The surface this nanobody covered on its target, a DUF4365 domain-containing protein from Mycobacteriales, was a largely hydrophobic patch of loop, strand and helix, bordered by lysines.

Target sequence: MSRLGLGVDGAKSRYSQAYLSAVCSQSGHTLQEGRQDEDCWAVDTTVDLTAAPVLVQLKCTSSPKGKRKGDYRIPLKAHWVDSWSTKMVPVYVMLVVVPTLQDEWIEQAGEQTVHRTHAYWERFDPKRHKKAIVLPRSQRFQASTLKTWEMQLNDVFAGGAV

Starting nanobody: DVQLVESGGGLVQAGGSLRLSCAASGFTFSKYNMYWGRQAPGKGREWVSGIEGKGGYTAYASSVKGRFTISRDNAKNTLYLQMNNLKPEDTALYYCVKPPDEGLNFYNAAGGGLYWGQGTQVTVSS

A model of the two together, with the target as the first chain:
């Protein structure tokens, strides 16, 4: 915990944004941080892709609910679904997972820094994702993920002739 | 049949303004979010701006924010794009774009089915 004004939930929120920013930098993508929602759970971050910006809704946790050998299941509040359904650009949901002990989030050994972090994502679809969204374990967020998002957008635009 | 007919393009000097229109027919216009897209020479298509069916939300690509204004007139089934302070980089074929589903965001159309008009050419000279 931080004695200097951030509780653990505030620290998780800021760390998840920092992690996303670091991976986006590695992939050469810019982003704009949104303000934190009152839930501290959902954070609107805009990531610039070639064809369009996308929104990333972040959650950071150390003990994700519903975790099993399979995929991650994130329960959705109705007002999140309502808000995300009105966005004019694609929305991606991301779960960032860190160790329980905050002091273990970042490990420094020699001249290297290790983020003890992994993240998973899924593209929000208001027709499918009403009460929950499932984040496949096969969809781990990393620098190559931004290429996947670029391809998804290119497919939409390439198939759009009248 | 869905029809999207863009107009209002042309040649304009840098710093100038143009207003694009899109006449829509073949669907209940007010129930659909609508978008403008563009394609510059030698480049892929890009999203420019979007507006909610009831006109509440608007959103813009960072490259045009503050210069372009999307609007709609649901009584006339018409979508507009006011383009101010035009730059040579804005030179492109501009398209009116309709998603396949009512009341859903742009992302819902990612499985295909976006309807693009024929486009109207905007050319900005330096």
């Amino acid at each position: 915990m931080s004695r200097l004004g951030l509780g653990v939930d505030g620290a998780k929120s800021r760390y998840s944004q920092a992690y996303l920013s670091a991976v986006c930098s590695q992939s050469g993508h810019t982003l704009q941080e949104g303000r934190q929602d009152e839930d501290c759970w959902a954070v609107d971050t805009t990531v610039d892709l070639t064809a369009a910006p996308v929104l990333v809704q972040l959650k950071c946790t150390s003990s994700p609910k519903g975790k099993r050998k399979g995929d991650y299941r994130i329960p959705l509040k109705a007002h999140w679904v309502d808000s995300w359904s009105t966005k004019m650009v694609p929305v991606y949901v991301m779960l960032v997972v860190v160790p329980t002990l905050q002091d273990e989030w970042i490990e420094q050994a020699g001249e290297q820094t290790v983020h003890r972090t992994h993240a998973y994502w899924e593209r929000f679809d208001p027709k499918r994702h009403k009460k929950a969204i499932v984040l496949p374990r096969s969809q781990r967020f990393q620098a190559s993920t931004l290429k996947t998002w670029e391809m998804q957008l290119n497919d939409v635009f390439a198939g759009g002739a009248v | 049949d869905v029809q999207l007919v863009e107009s209002g393009g042309g040649l304009v000097q840098a710093g100038g303004s143009l207003r694009l229109s899109c006449a829509a027919s073949g669907f209940t216009f007010s129930k659909y979010n609508m978008y403008w897209g563009r394609q510059a020479p030698g480049k892929g298509r890009e999203w420019v701006s979007g507006i909610e069916g009831k006109g509440g939300y608007t959103a813009y690509a960072s490259s045009v924010k503050g210069r372009f204004t999307i609007s709609r007139d649901n009584a006339k089934n018409t979508l507009y794009l006011q383009m101010n302070n035009l730059k040579p980089e804005d030179t492109a074929l501009y398209y009116c774009v309709k998603p396949p589903d009512e009341g859903l965001n742009f992302y819902n159309a990612a499985g295909g089915g976006l309807y693009w008009g024929q486009g109207t050419q905007v050319t900005v000279s330096s």

Numbering runs sequentially along each chain, with no antibody scheme applied. Every structure and every effect on binding here came from computation, and nothing was measured.

At the start, the binder's Asn33 and Tyr35 in CDR1 rested on target Met88, while framework residues Arg45, Trp47 and Trp116 gathered around target Phe157. CDR3 stretched across target Lys87, Pro90, Pro126, Lys127, Val156 and Phe157. Each step began from the best design so far and was compared with it.

## Step 1: D101Q+Y107R

Introducing D101Q+Y107R into CDR3 severely compromised predicted affinity, and the pair was dropped. Binder Asp101 had grazed target Lys127, and Tyr107 had leaned on target Pro90, but the variant could not be placed reliably. A charge beside that nonpolar proline may have been costly, although this step alone could not separate the mutations.

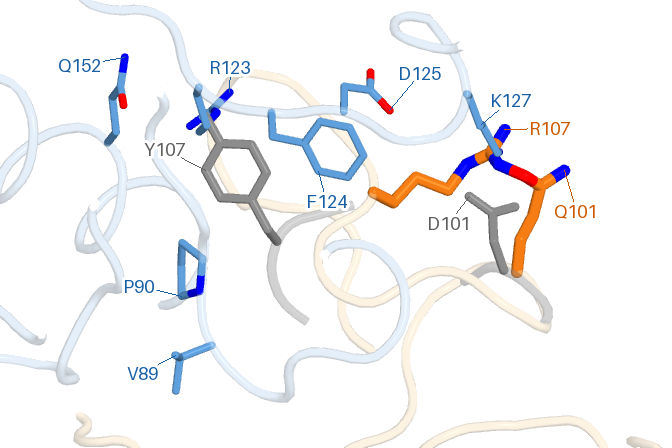
D101Q+Y107R laid onto the earlier pose near target Pro90, Arg123 and Lys127, with old side chains gray, new ones orange and target residues blue. Throughout, dashed lines are the polar contacts of just the one model drawn; the text counts only contacts that most of the models share.

## Step 2: L104G

The L104G variant was predicted to associate with the target more readily and became the best design so far. The CDR3 leucine had lain against target Pro126 and Lys127, whereas glycine only brushed Ser85 and Lys87. Meanwhile, binder Phe106 gained contact with target Val89. Giving up a side chain may have freed the loop to seat its neighbours better.

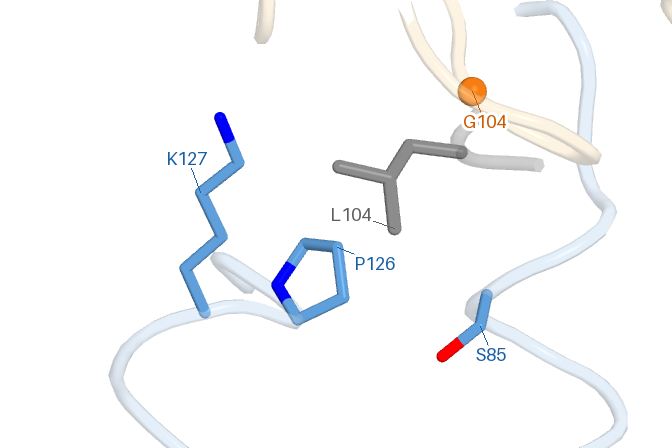
L104G beside target Ser85, Pro126 and Lys127.

## Step 3: Y107R

With Y107R alone, modelled recognition of the target was far poorer, so tyrosine stayed. By now that tyrosine lay against target Pro90, Arg123, Gln152, Leu153 and Val156, hydrogen bonding to Arg123 and Gln152. The arginine variant had no trustworthy binding mode. A positive charge probably suited neither the hydrophobic surroundings nor the nearby target arginine.

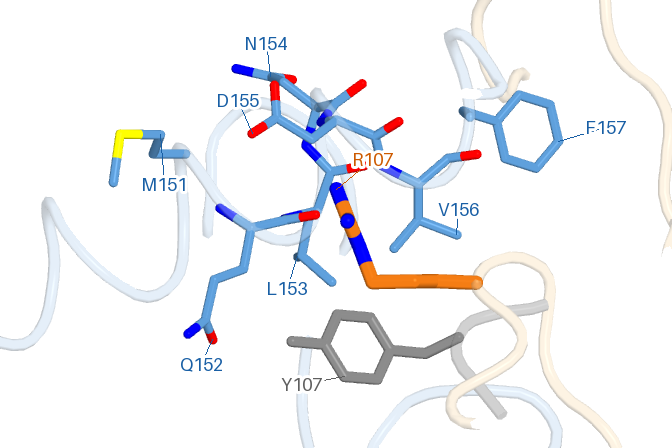
Y107R superimposed on the earlier pose, alongside target Gln152, Leu153 and Val156.

## Step 4: N33T+F106Y

After N33T+F106Y, the binder was expected to hold on much more loosely, and neither mutation was kept. Binder Asn33 had touched target Met88 and hydrogen bonded to the Thr86 backbone, while binder Phe106 had sat among target Val89, Pro90, Leu153 and Phe157. No dependable complex emerged. Burying a hydroxyl in that greasy site was one plausible cause, and disturbing the CDR1 hydrogen bond was another.

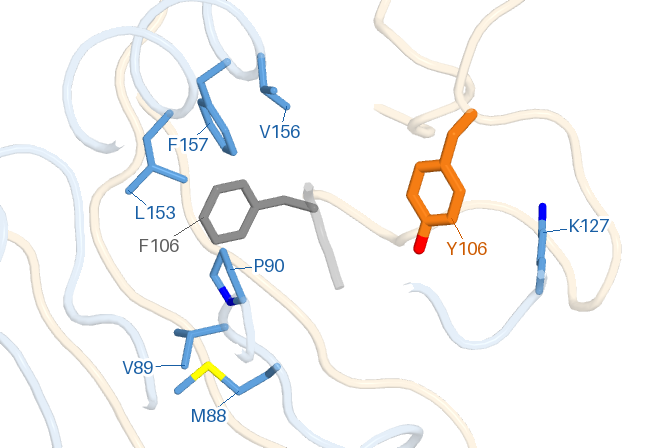
F106Y overlaid on the earlier pose among target Val89, Pro90, Leu153 and Phe157.

## Step 5: N105Y+Y107N

In predicted binding, N105Y+Y107N made the binder inferior, and it was set aside. Binder Asn105 had touched target Met88 and hydrogen bonded to the Lys87 backbone. Tyrosine there lost the bond but spread over target Lys87 through Pro90, plus Pro126. Binder Asn107 held none of its predecessor's contacts steadily, suggesting that broader packing at 105 could not repay emptying the site at 107.

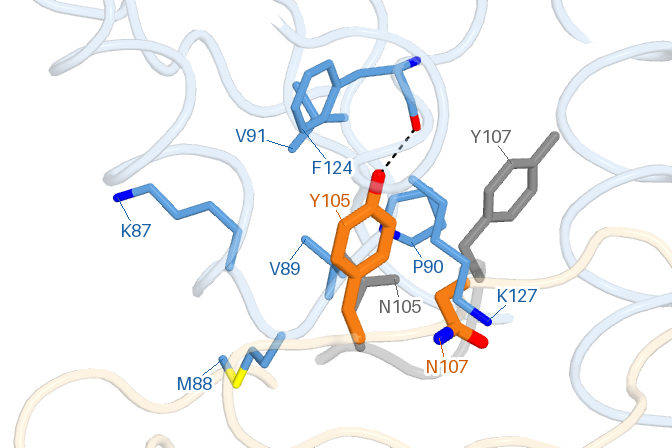
N105Y+Y107N near target Lys87, Met88, Val89 and Pro90, with the old binder laid onto the new pose.

## Step 6: G50R+A59S

Putting G50R+A59S into CDR2 sharply reduced computed affinity, and both were discarded. Binder Gly50 had skimmed target Met88, and Ala59 had lightly met target Pro53, Met88 and Val89. The variant's placement was uncertain. There may simply have been no room for arginine, though serine also added polarity next to nonpolar residues.

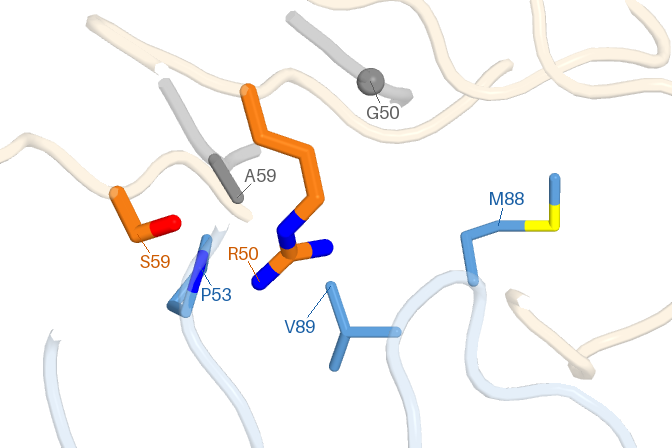
G50R+A59S with target Pro53, Met88 and Val89.

## Step 7: N33Y+N108G

The N33Y+N108G variant was modelled as engaging the target more readily and was carried forward. Binder Tyr33 stayed on target Met88 without the asparagine's hydrogen bond to Thr86, and binder Gly108 gave up contact with target Pro126.

The pose also shifted. Binder Glu46 reached target Ala51 and binder Leu114 reached target Phe157, while binder Asn105 let go of target Lys87 and Met88. The benefit may have come from this reseating or from an aromatic ring against methionine, but neither mutation could be credited alone.

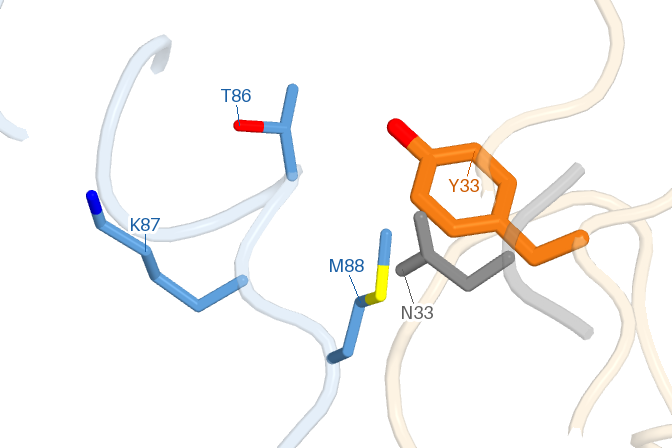
N33Y next to target Thr86, Lys87 and Met88.

## Step 8: Y107M+G108N

With Y107M+G108N, predicted recognition was better, and both were retained. In the shifted pose, binder Tyr107 had contacted target Pro90, Arg123 and Val156. Methionine kept these and added Gln152 and Leu153, perhaps because a flexible chain followed the surface more closely than a ring.

The restored binder Asn108 returned to target Pro126 and hydrogen bonded to Arg123, while binder Asn105 bonded to the target's Val89 backbone. Either mutation could have supplied the gain.

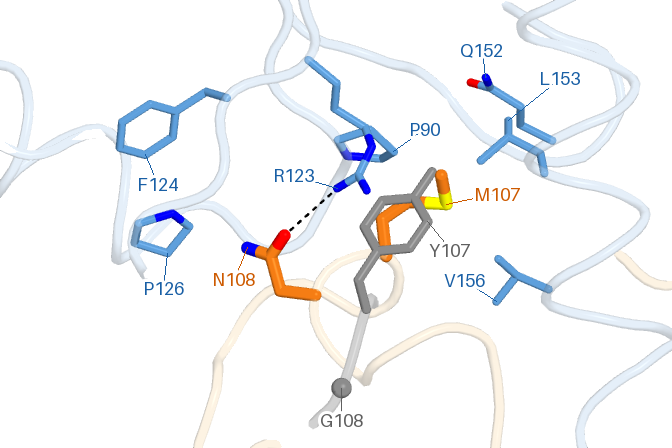
Y107M+G108N among target Pro90, Arg123, Pro126, Gln152, Leu153 and Val156.

## Step 9: Y57G+L114T

After Y57G+L114T, the modelled grip was much looser, so the pair was rejected. Binder Tyr57 in CDR2 had covered target Met88, and Leu114 in CDR3 had covered target Phe157. No convincing pose remained. Both mutations removed nonpolar surface, so either patch could have been responsible.

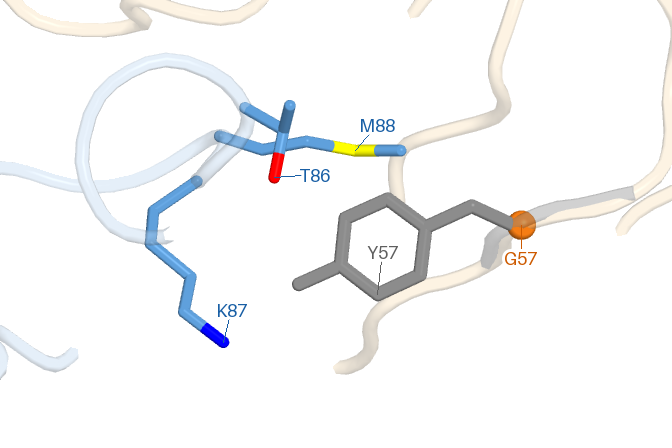
Y57G mapped onto the earlier pose by target Thr86, Lys87 and Met88.

## Step 10: A59F+L114A

For computed binding, A59F+L114A left the binder far inferior, and it went no further. Binder Ala59 had only just reached target Met88, and the variant found no reliable orientation. Phenylalanine may have crowded that spot, while trimming binder Leu114 probably uncovered target Phe157. Shortening this leucine had again accompanied a large loss, though never in isolation.

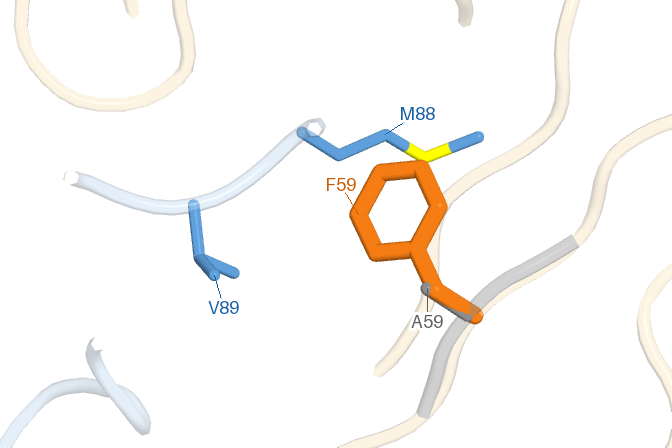
A59F placed on the earlier pose beside target Met88 and Val89.

## Step 11: Y33E+Y57F

Bringing in Y33E+Y57F badly weakened predicted affinity, and both tyrosines stayed. Each had rested on target Met88, and the variant's contacts could not be assigned with confidence. Since phenylalanine preserved the ring at binder position 57, the likelier culprit was glutamate at 33, a charge facing a nonpolar side chain.

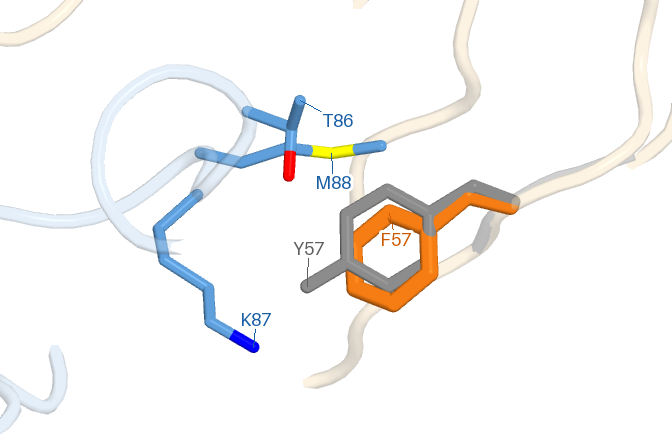
Y57F laid over the earlier pose near target Thr86, Lys87 and Met88.

## Step 12: Y33N+G104A

The Y33N+G104A variant was expected to associate about as readily as the best design so far, which was left unchanged. Binder Asn33 still lay on target Met88, while Ala104 lost glycine's faint contact with target Lys87 and Met88. Elsewhere, binder Trp47 picked up target Ala52, and binder Asp101 formed a salt bridge with target Lys127. A ring at 33 thus appeared dispensable, although gains and losses may have cancelled.

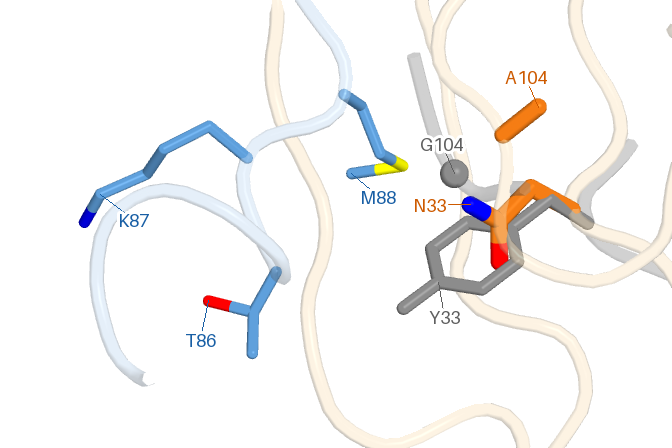
Y33N+G104A alongside target Thr86, Lys87 and Met88.

## Step 13: Y57E+D101Q

In the Y57E+D101Q variant, computed recognition improved, making it the best design so far. Binder Glu57 only grazed target Met88, where tyrosine had packed, but Gln101 turned aspartate's marginal contact with target Lys127 into a hydrogen bond. Binder Tyr33 also settled against target Thr86 and bonded to its backbone, and binder Trp47 gained target Ala52.

These gains apparently outweighed the lost ring. In hindsight, the result also pointed toward Y107R as the problem in step 1 and, more tentatively, L114T in step 9.

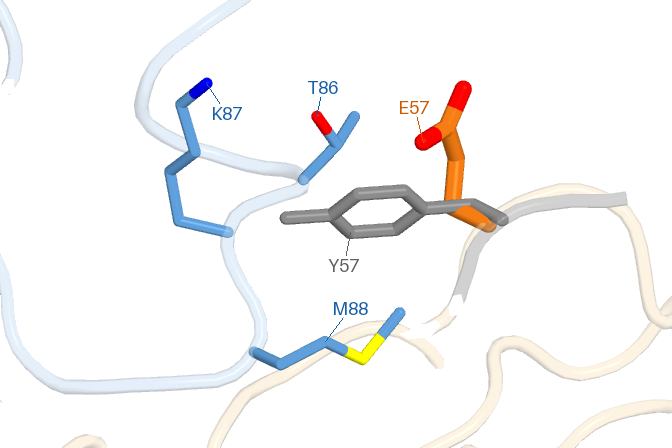
Y57E with target Thr86, Lys87 and Met88.

## Step 14: F106W

After F106W, the binder was predicted to hold the target more loosely, so phenylalanine remained. It had nestled among target Ala52, Val89, Pro90, Leu153 and Phe157. Tryptophan exchanged Leu153 for Val156 and hydrogen bonded to the target's Met88 backbone, while binder Asn105 gained a backbone hydrogen bond with target Ser85.

However, binder Trp47, Gln101 and Asn105 lost their respective contacts with target Phe157, Lys127 and Met88. The larger ring seemingly fitted at its neighbours' expense.

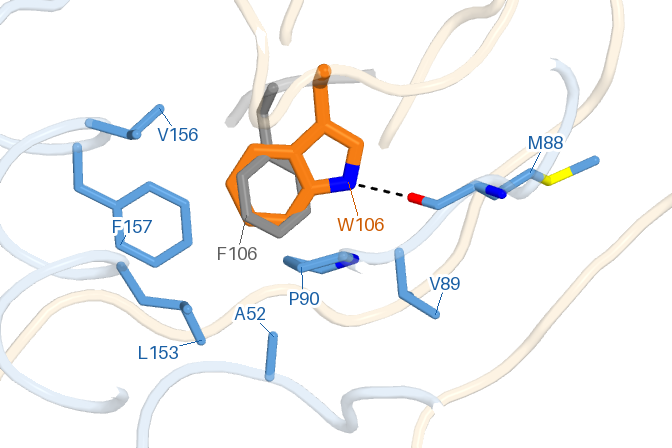
F106W amid target Ala52, Met88, Val89, Pro90, Leu153, Val156 and Phe157.

## Step 15: G50S+F106Y

In modelled binding, G50S+F106Y made the binder far inferior, and it was abandoned. Binder Gly50 had been at the edge of target Met88, with Phe106 in its hydrophobic pocket, but the variant gave no credible arrangement. The echo of step 4 strengthened the suspicion that the pocket disfavored a hydroxyl, although serine at 50 could also have interfered.

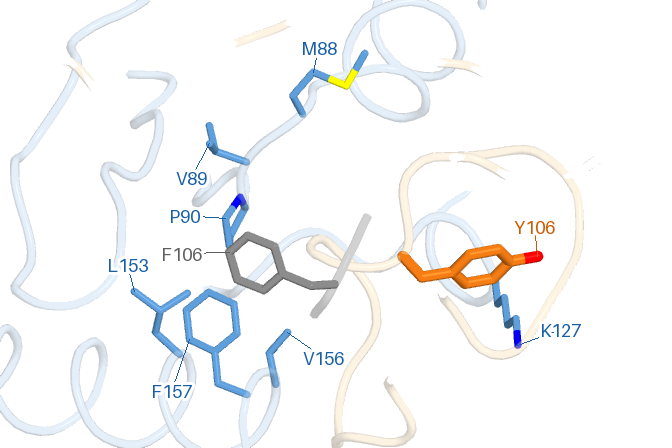
F106Y set onto the earlier pose near target Val89, Pro90, Leu153 and Phe157.

## Step 16: Y33L+F106L

Introducing Y33L+F106L greatly lowered expected affinity, and neither was adopted. Binder Leu33 kept target Met88 but lost the packing and hydrogen bond at Thr86. Binder Leu106 touched target Val89, Pro90 and Val156, no longer reaching Ala52, Leu153 or Phe157.

Binder Arg45 also lost its bond to the target's Phe157 backbone, and binder Met107 and Asn108 came off target Leu153 and Pro126, respectively. Hydrophobicity without a matching shape was apparently not enough.

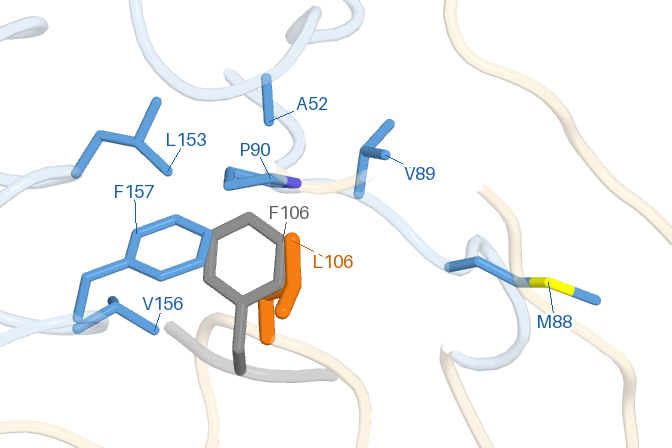
F106L surrounded by target Ala52, Val89, Pro90, Leu153, Val156 and Phe157.

## Step 17: G50P+G103Y

The G50P+G103Y variant was predicted to associate far less readily and was not kept. Binder Gly50 and Gly103 had made only glancing contact with target Met88 and Ser85, respectively, and the variant could not be positioned with confidence. The contacts explained little, though either glycine may have provided necessary space or backbone freedom.

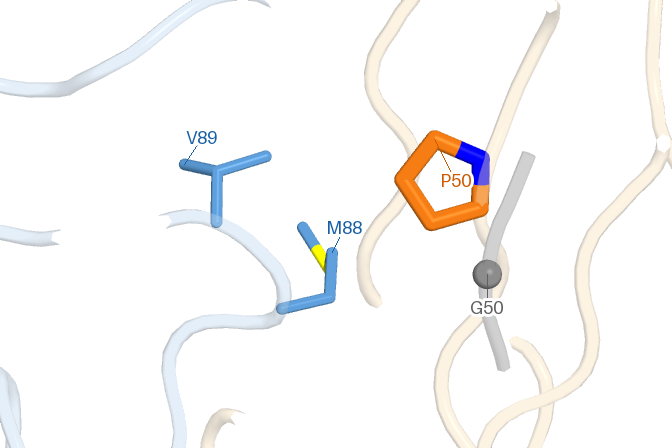
G50P beside target Met88 and Val89.

## The resulting design

The overall best came from step 13. It carried N33Y+Y57E+D101Q+L104G+Y107M, had a confidently modelled interface, and was predicted to bind far better than the starting nanobody.

Final sequence: DVQLVESGGGLVQAGGSLRLSCAASGFTFSKYYMYWGRQAPGKGREWVSGIEGKGGETAYASSVKGRFTISRDNAKNTLYLQMNNLKPEDTALYYCVKPPQEGGNFMNAAGGGLYWGQGTQVTVSS

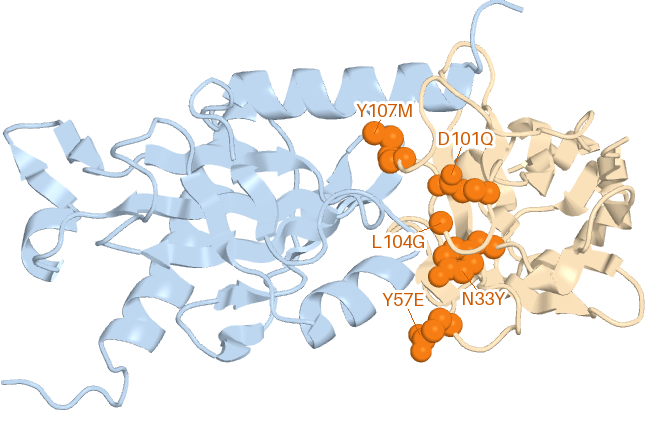
The whole final complex, with the target pale blue, the binder pale orange and side chains that differ from the start as orange spheres.

The predictions favored a closely fitted hydrophobic core from CDR3. At binder position 106, phenylalanine best suited the pocket of target Ala52, Val89, Pro90, Leu153 and Phe157. Position 107 called for a sizeable uncharged side chain, methionine or tyrosine, between target Pro90, Arg123 and Val156. Binder Arg45, Trp47, Leu114 and Trp116 enclosed target Phe157, although the framework residues were never varied.

Around that core, the favored binder had tyrosine or asparagine at 33 against target Met88, and a small residue at 104, with glycine the best supported. Neutral polar side chains served the rim: binder Gln101 bonded to target Lys127, Asn105 to the target backbone at Lys87 and Val89, and Asn108 lay on target Pro126.

The clearest things to avoid were arginine at binder position 107 and, less severely, tryptophan at 106, each tested alone. On the weaker evidence of paired mutations, the predictions also disfavored tyrosine or leucine at 106, glutamate, threonine or leucine at 33, shortening Leu114, and replacing Gly50.